Substitutions in a minibinder against a nucleoside 2-deoxyribosyltransferase-like protein

The target is a nucleoside 2-deoxyribosyltransferase-like protein from Candidatus Saccharimonadia.

Target sequence: MRVISPDNRGLHEILPSVDLFLAGGITNCPDWQAEALALLSNQDITVANPRRKRALAFQGKGATHQIEWEYEYLKRARVVLFWFPKESLCPIALFELGKELESGSRVVIGVHPEYSRRFDVITQVRCYDPEFPVYDKLADVVVAAQLALNY

Starting binder: MSQFERNRETALALLDEAEAILAQPNPDKQEAIGLLMKAHRLYAKMSQAPEDEEKTEQVRTFYIRHVAIANQ

All structures and binding effects here are computed, so however plausible, they remain unmeasured predictions.

Round 1. In the binder's third helix, N71 hydrogen-bonds to target Q146. What does N71L do?

Prediction: It is expected to help greatly. Leucine lies against target Q146 and N150, suggesting that nonpolar contact suits this spot better than the hydrogen bond. Binder Q30 also gains a hydrogen bond to N150's backbone, and binder K45 a salt bridge with target E131. This variant becomes the parent, the design on which further substitutions are made.

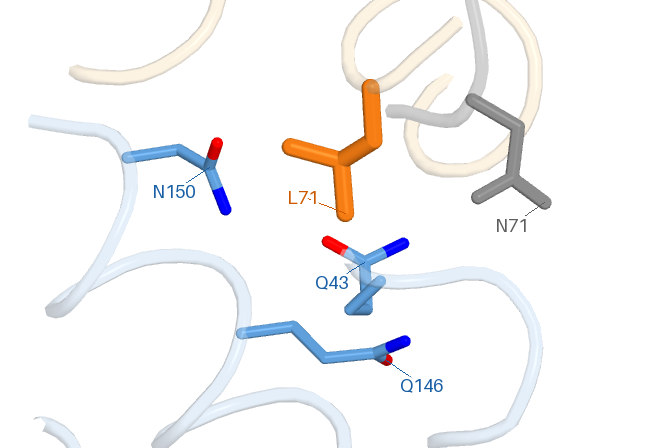
N71L with target Q43, Q146 and N150; the old side chain is gray, the new one orange and target residues blue. Only one of the repeated predictions is pictured each time, with dashes for its possible hydrogen bonds; some don't hold up in repeat predictions, and the text doesn't count them.

Round 2. Binder L36 rests on target L147, A44 on P133 and Y135, and L71 on Q146 and N150. How does L36Y/A44G/L71P fare?

Prediction: It is a far poorer predicted binder, with no reliable placement on the target. Glycine and proline can both destabilize helices, but no single substitution can be blamed.

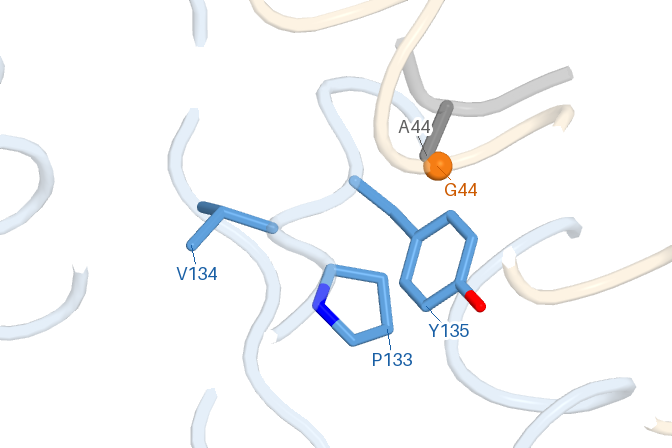
A44G with target P133, V134 and Y135.

Round 3. In the binder's second helix, I33 touches target L147, N150 and Y151, L36 touches L147, and Y43 hydrogen-bonds to D140. What follows from I33L/L36F/Y43H?

Prediction: Binding is predicted to be severely impaired. F36 still meets target L147, but L33 loses it, and H43 only grazes D140. Either loss could matter.

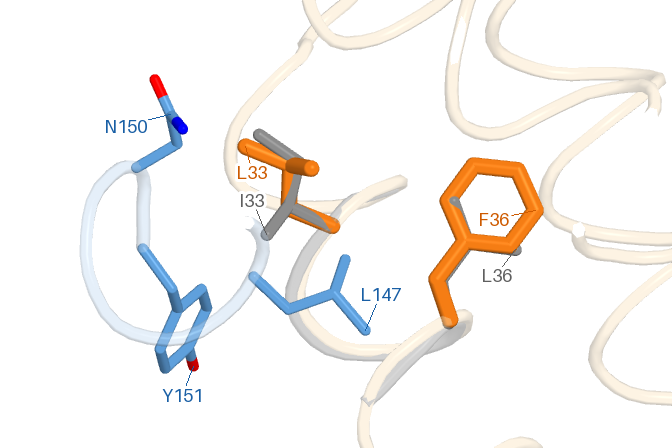
I33L/L36F with target L147, N150 and Y151.

Round 4. Binder Q30 contacts target N150 and Y151, R41 leans on P133, and A44 on P133 and Y135. What about Q30E/R41V/A44R?

Prediction: The combination is expected to hurt badly, and no trustworthy pose emerges. Arginine may be too large for alanine's place, though that effect is not isolated.

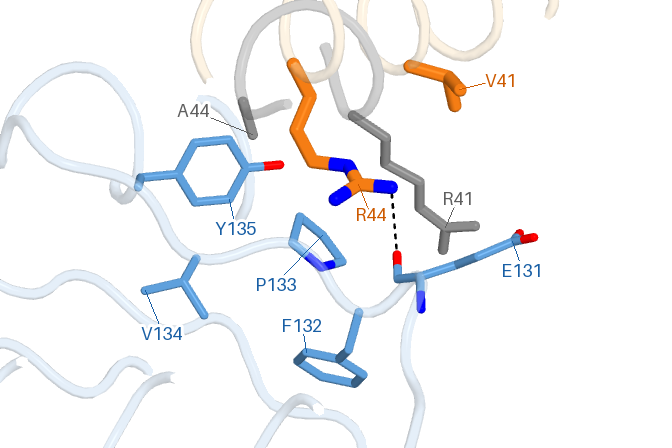
A44R/R41V with target E131, F132, P133, V134 and Y135.

Round 5. Binder K45 forms a salt bridge with target E131. What is the effect of K45Y?

Prediction: It is predicted to be harmful. Tyrosine lies against E131 and hydrogen-bonds to its backbone, which apparently cannot replace the charge pairing. Binder A44 also loses target P133.

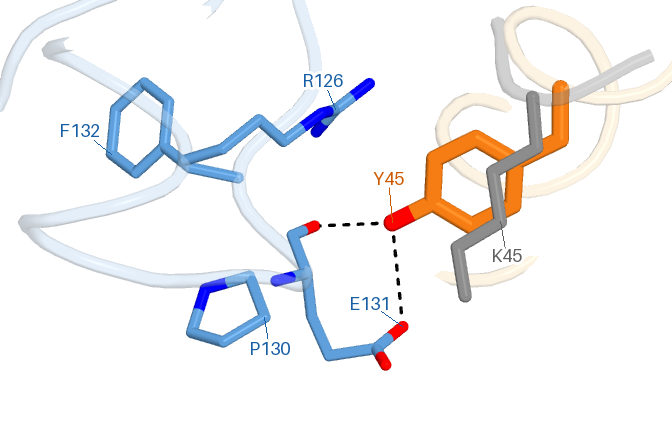
K45Y with target R126, P130, E131 and F132.

Round 6. Binder M37 covers target L147 and Y151, while Y43 hydrogen-bonds to D140 and R60 forms a salt bridge with it. Where does M37F/Y43K/R60W lead?

Prediction: It leads to a much poorer predicted binder. F37 keeps methionine's partners and K43 pairs with D140, but W60 makes no lasting contact. Binder I33 and L36 both leave target L147, so the hydrophobic fit may have been disturbed.

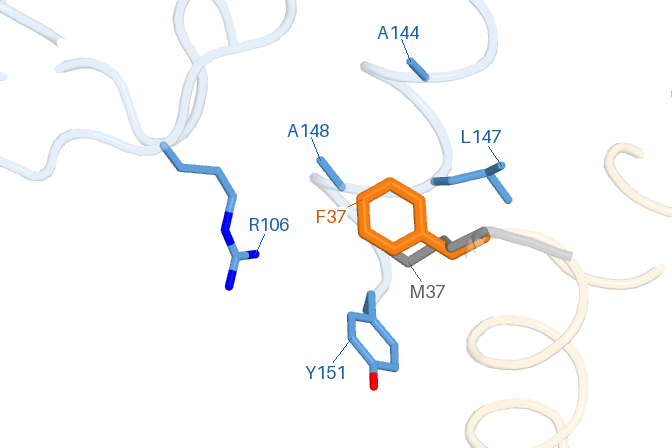
M37F with target R106, A144, L147, A148 and Y151.

Round 7. Binder A44 sits against target P133 and Y135. What does A44G do alone?

Prediction: It is expected to hurt. Glycine loses P133 and hardly reaches Y135. The methyl group probably fills a small space while also steadying the helix.

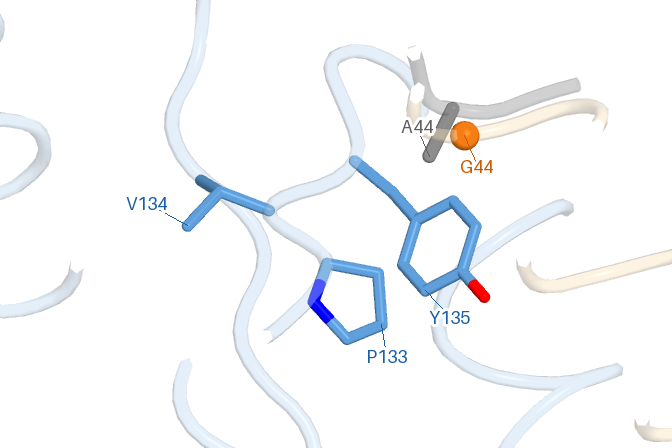
A44G with target P133, V134 and Y135.

Round 8. A20, in the binder's first helix, has no consistent target contact. Does A20R matter?

Prediction: It is predicted to be harmless but brings no gain. Arginine also stays clear of the target, which likely explains the indifference. The parent is kept.

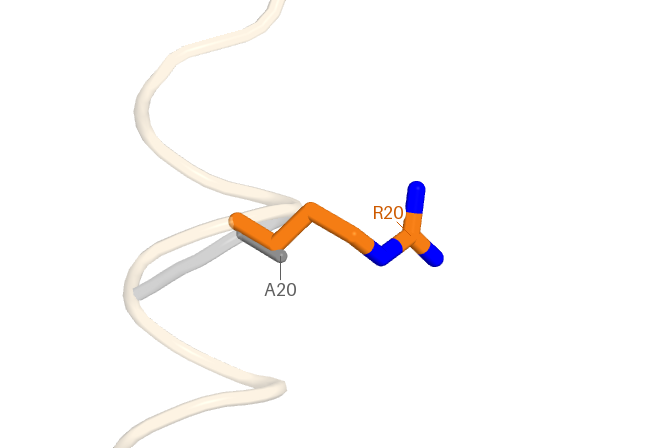
A20R, with no target residue near enough to draw.

Round 9. Binder I21 lies off the interface, while H40 touches target Y135, D140, V143, A144 and L147 and hydrogen-bonds to D140's backbone. How does I21M/H40N compare with the parent?

Prediction: The pair is predicted to impair binding. M21 remains off the interface, and N40 keeps only target Y135, now with a hydrogen bond. Losing the ring's broad contact is the likelier cause, although the substitutions were not separated.

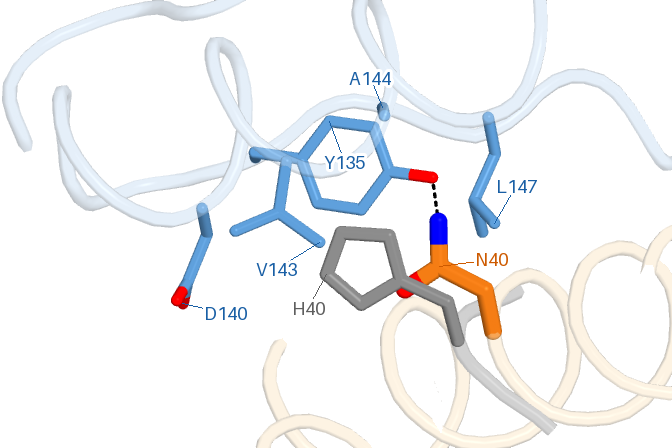
H40N with target Y135, D140, V143, A144 and L147.

Round 10. Binder R41 leans on target P133. What comes of R41K?

Prediction: The swap is predicted to be harmless, and the parent stands. Lysine keeps P133 and adds contact with target E131, including a hydrogen bond to its backbone, for no clear benefit. Either long, basic side chain seems adequate.

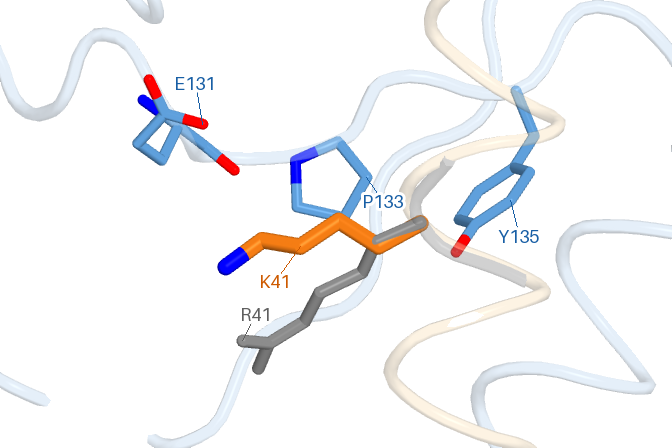
R41K with target E131, P133 and Y135.

Round 11. Binder L36 and M37 both meet target L147, M37 also meets Y151, and E57 pairs with K137. What happens with L36S/M37P/E57D?

Prediction: The set is expected to be very harmful, leaving the binder's position uncertain. Removing hydrophobic bulk and putting proline inside a helix are both plausible causes.

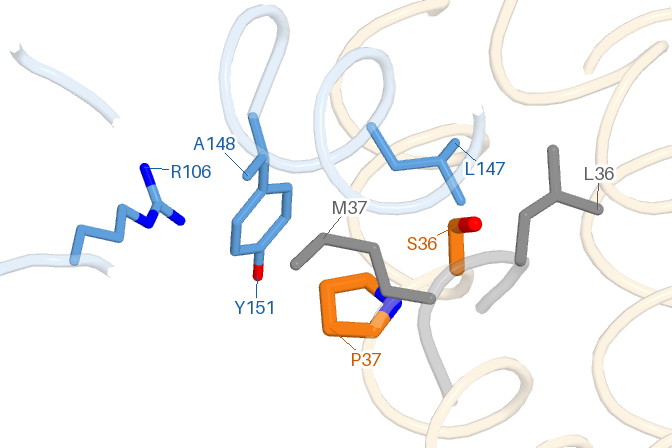
M37P/L36S, overlaid on the earlier design's pose, with target R106, L147, A148 and Y151.

Round 12. Binder G34 brushes target Y151, L36 touches L147, and Y43 hydrogen-bonds to D140. How does G34I/L36I/Y43K turn out?

Prediction: It is predicted to impair binding greatly. I34 rests on Y151, I36 keeps L147, and K43 forms a salt bridge with D140. However, binder I33 loses both L147 and Y151, perhaps displaced by the added bulk next door.

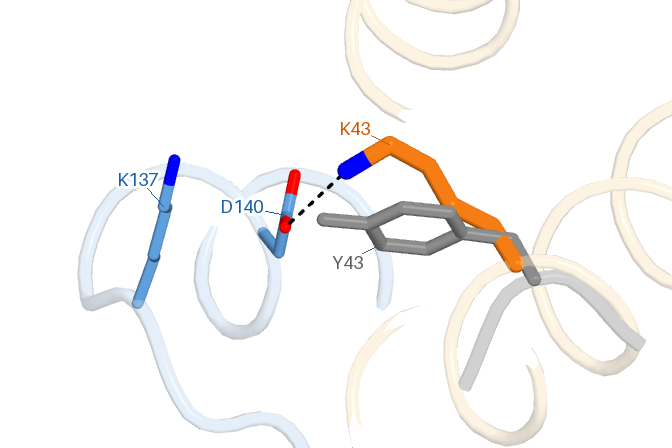
Y43K with target K137 and D140.

Round 13. Binder R8, in the first helix, has no persistent target contact, and S47 skims target D136. What does R8Y/S47T do?

Prediction: This is a better predicted binder and becomes the parent. Y8 stays off the target and T47 still only skims D136, so their contacts do not explain the gain. Binder R60 is no longer in a like-charge pairing with target K137, but E57's salt bridge to K137 disappears too.

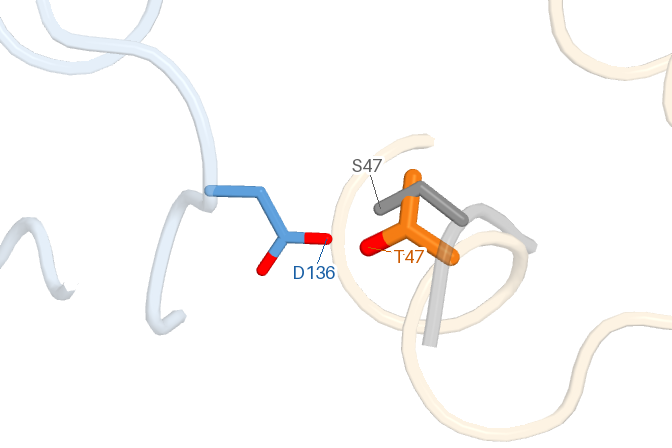
S47T with target D136.

Round 14. Y63, in the binder's third helix, hydrogen-bonds to target D140 and lies against V143. What is the result of Y63K?

Prediction: It is expected to hurt considerably. Lysine forms a salt bridge with D140 but gives up V143, and binder R60 loses its hold on D140. The two cations may compete, while nothing replaces the ring's contact.

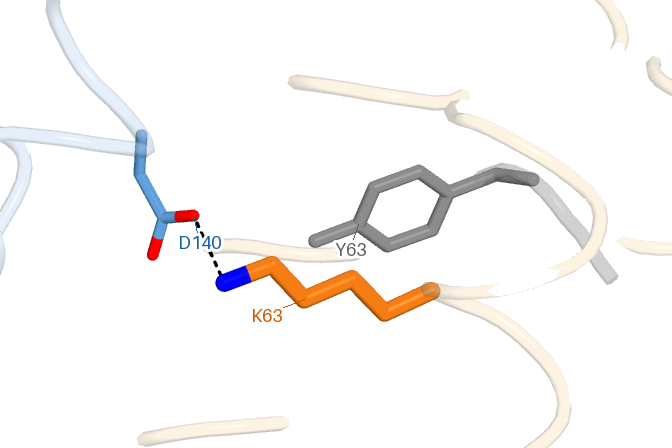
Y63K with target D140, the old binder overlaid on the new pose.

Round 15. Binder R60 lies along target K137 and forms a salt bridge with D140. How does R60W fare alone?

Prediction: It is a far poorer predicted binder. Tryptophan touches D140 but cannot pair with its charge, and binder H40 and Y43 lose their hydrogen bonds to that residue. Arginine probably anchors this polar network.

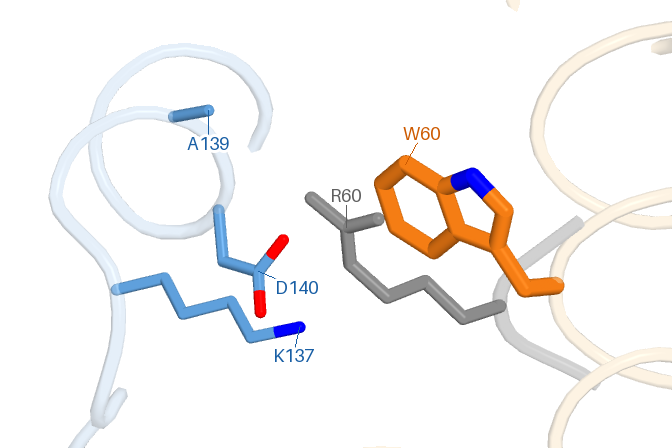
R60W with target K137, A139 and D140.

Round 16. Binder M37 covers target L147 and Y151, A44 meets P133 and Y135, and Q48 hydrogen-bonds to V134's backbone. What about M37L/A44L/Q48D?

Prediction: Together they are predicted to be very harmful. D48 gains a salt bridge with target R126, but L37 scarcely reaches L147 and L44 keeps only P133. Binder Q30, I33 and L36 also lose contacts, suggesting that the second helix sits less snugly.

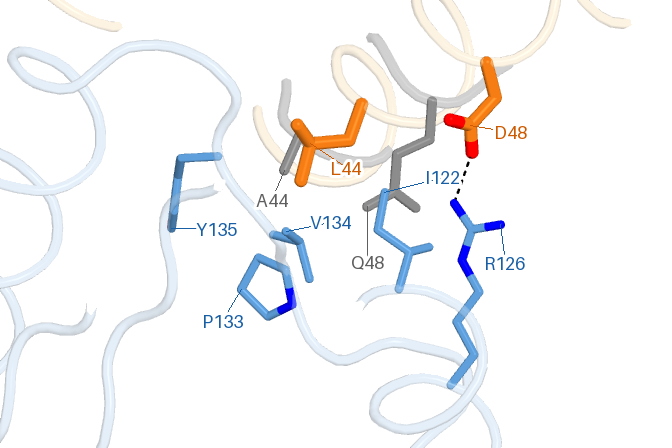
A44L/Q48D with target I122, R126, P133, V134 and Y135.

Round 17. Binder Y43 touches target Y135 and hydrogen-bonds to D140. What does Y43E do?

Prediction: It is predicted to impair binding sharply. Glutamate loses those contacts and places a negative charge beside D140, so repulsion is the likely reason.

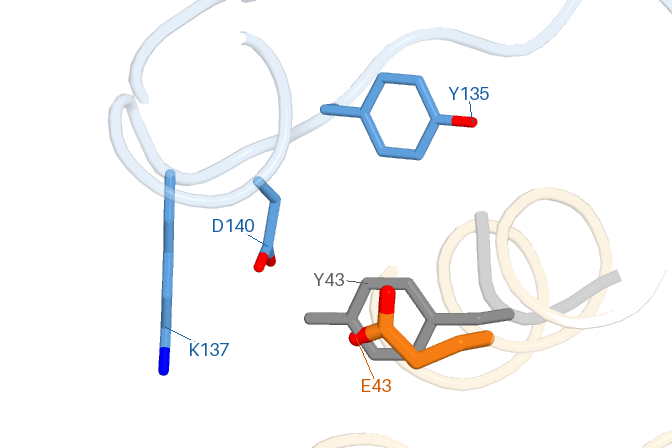
Y43E with target Y135, K137 and D140.

Round 18. Binder Y43 and Y63 both hydrogen-bond to target D140 and touch Y135 and V143 respectively, while I64 has no stable target contact. What follows from Y43L/Y63A/I64Y?

Prediction: The combination is predicted to improve binding and becomes the parent. L43 only brushes D140 and A63 is out of contact, but Y64 lies across target A139, D140 and V143, hydrogen-bonding to D140's side chain and backbone. It plausibly takes over from the lost tyrosines, though no variant tests it alone.

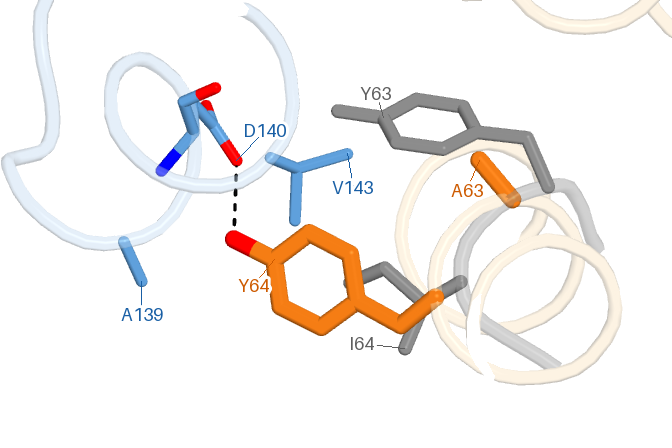
I64Y/Y63A with target A139, D140 and V143.

The best design overall carries R8Y/Y43L/S47T/Y63A/I64Y/N71L. It is a far better predicted binder than the start, with a confidently modelled interface.

Final binder: MSQFERNYETALALLDEAEAILAQPNPDKQEAIGLLMKAHRLLAKMTQAPEDEEKTEQVRTFAYRHVAIALQ

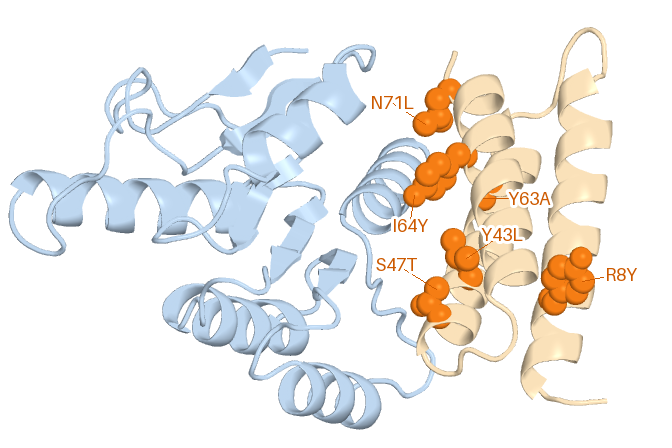
The final complex, with the target pale blue, the binder pale orange and side chains that differ from the start as orange spheres.

The predictions favor nonpolar cover for the target's V143 to Y151 stretch, supplied by binder I33, L36, M37, V67 and L71, with Q30 hydrogen-bonding at its end. Leucine at 71 is the clearest single gain. Every variant that changed 33, 36 or 37 fared much worse, though always with other substitutions present.

Around target D140, they favor histidine at binder position 40, arginine at 60 and a tyrosine that both hydrogen-bonds to D140 and covers V143. That tyrosine can sit at 63 or, in the best design, at 64. Along the target's E131 to D136 loop, they favor a small alanine at binder position 44, lysine at 45 and arginine or lysine at 41.

The changes to avoid are an acid at binder position 43, glycine at 44, tryptophan at 60 and probably proline in the contacting helices. A new salt bridge is no guarantee either, since the variants that gained one through K43, K63 or D48 lost nonpolar contacts and were all much poorer predicted binders.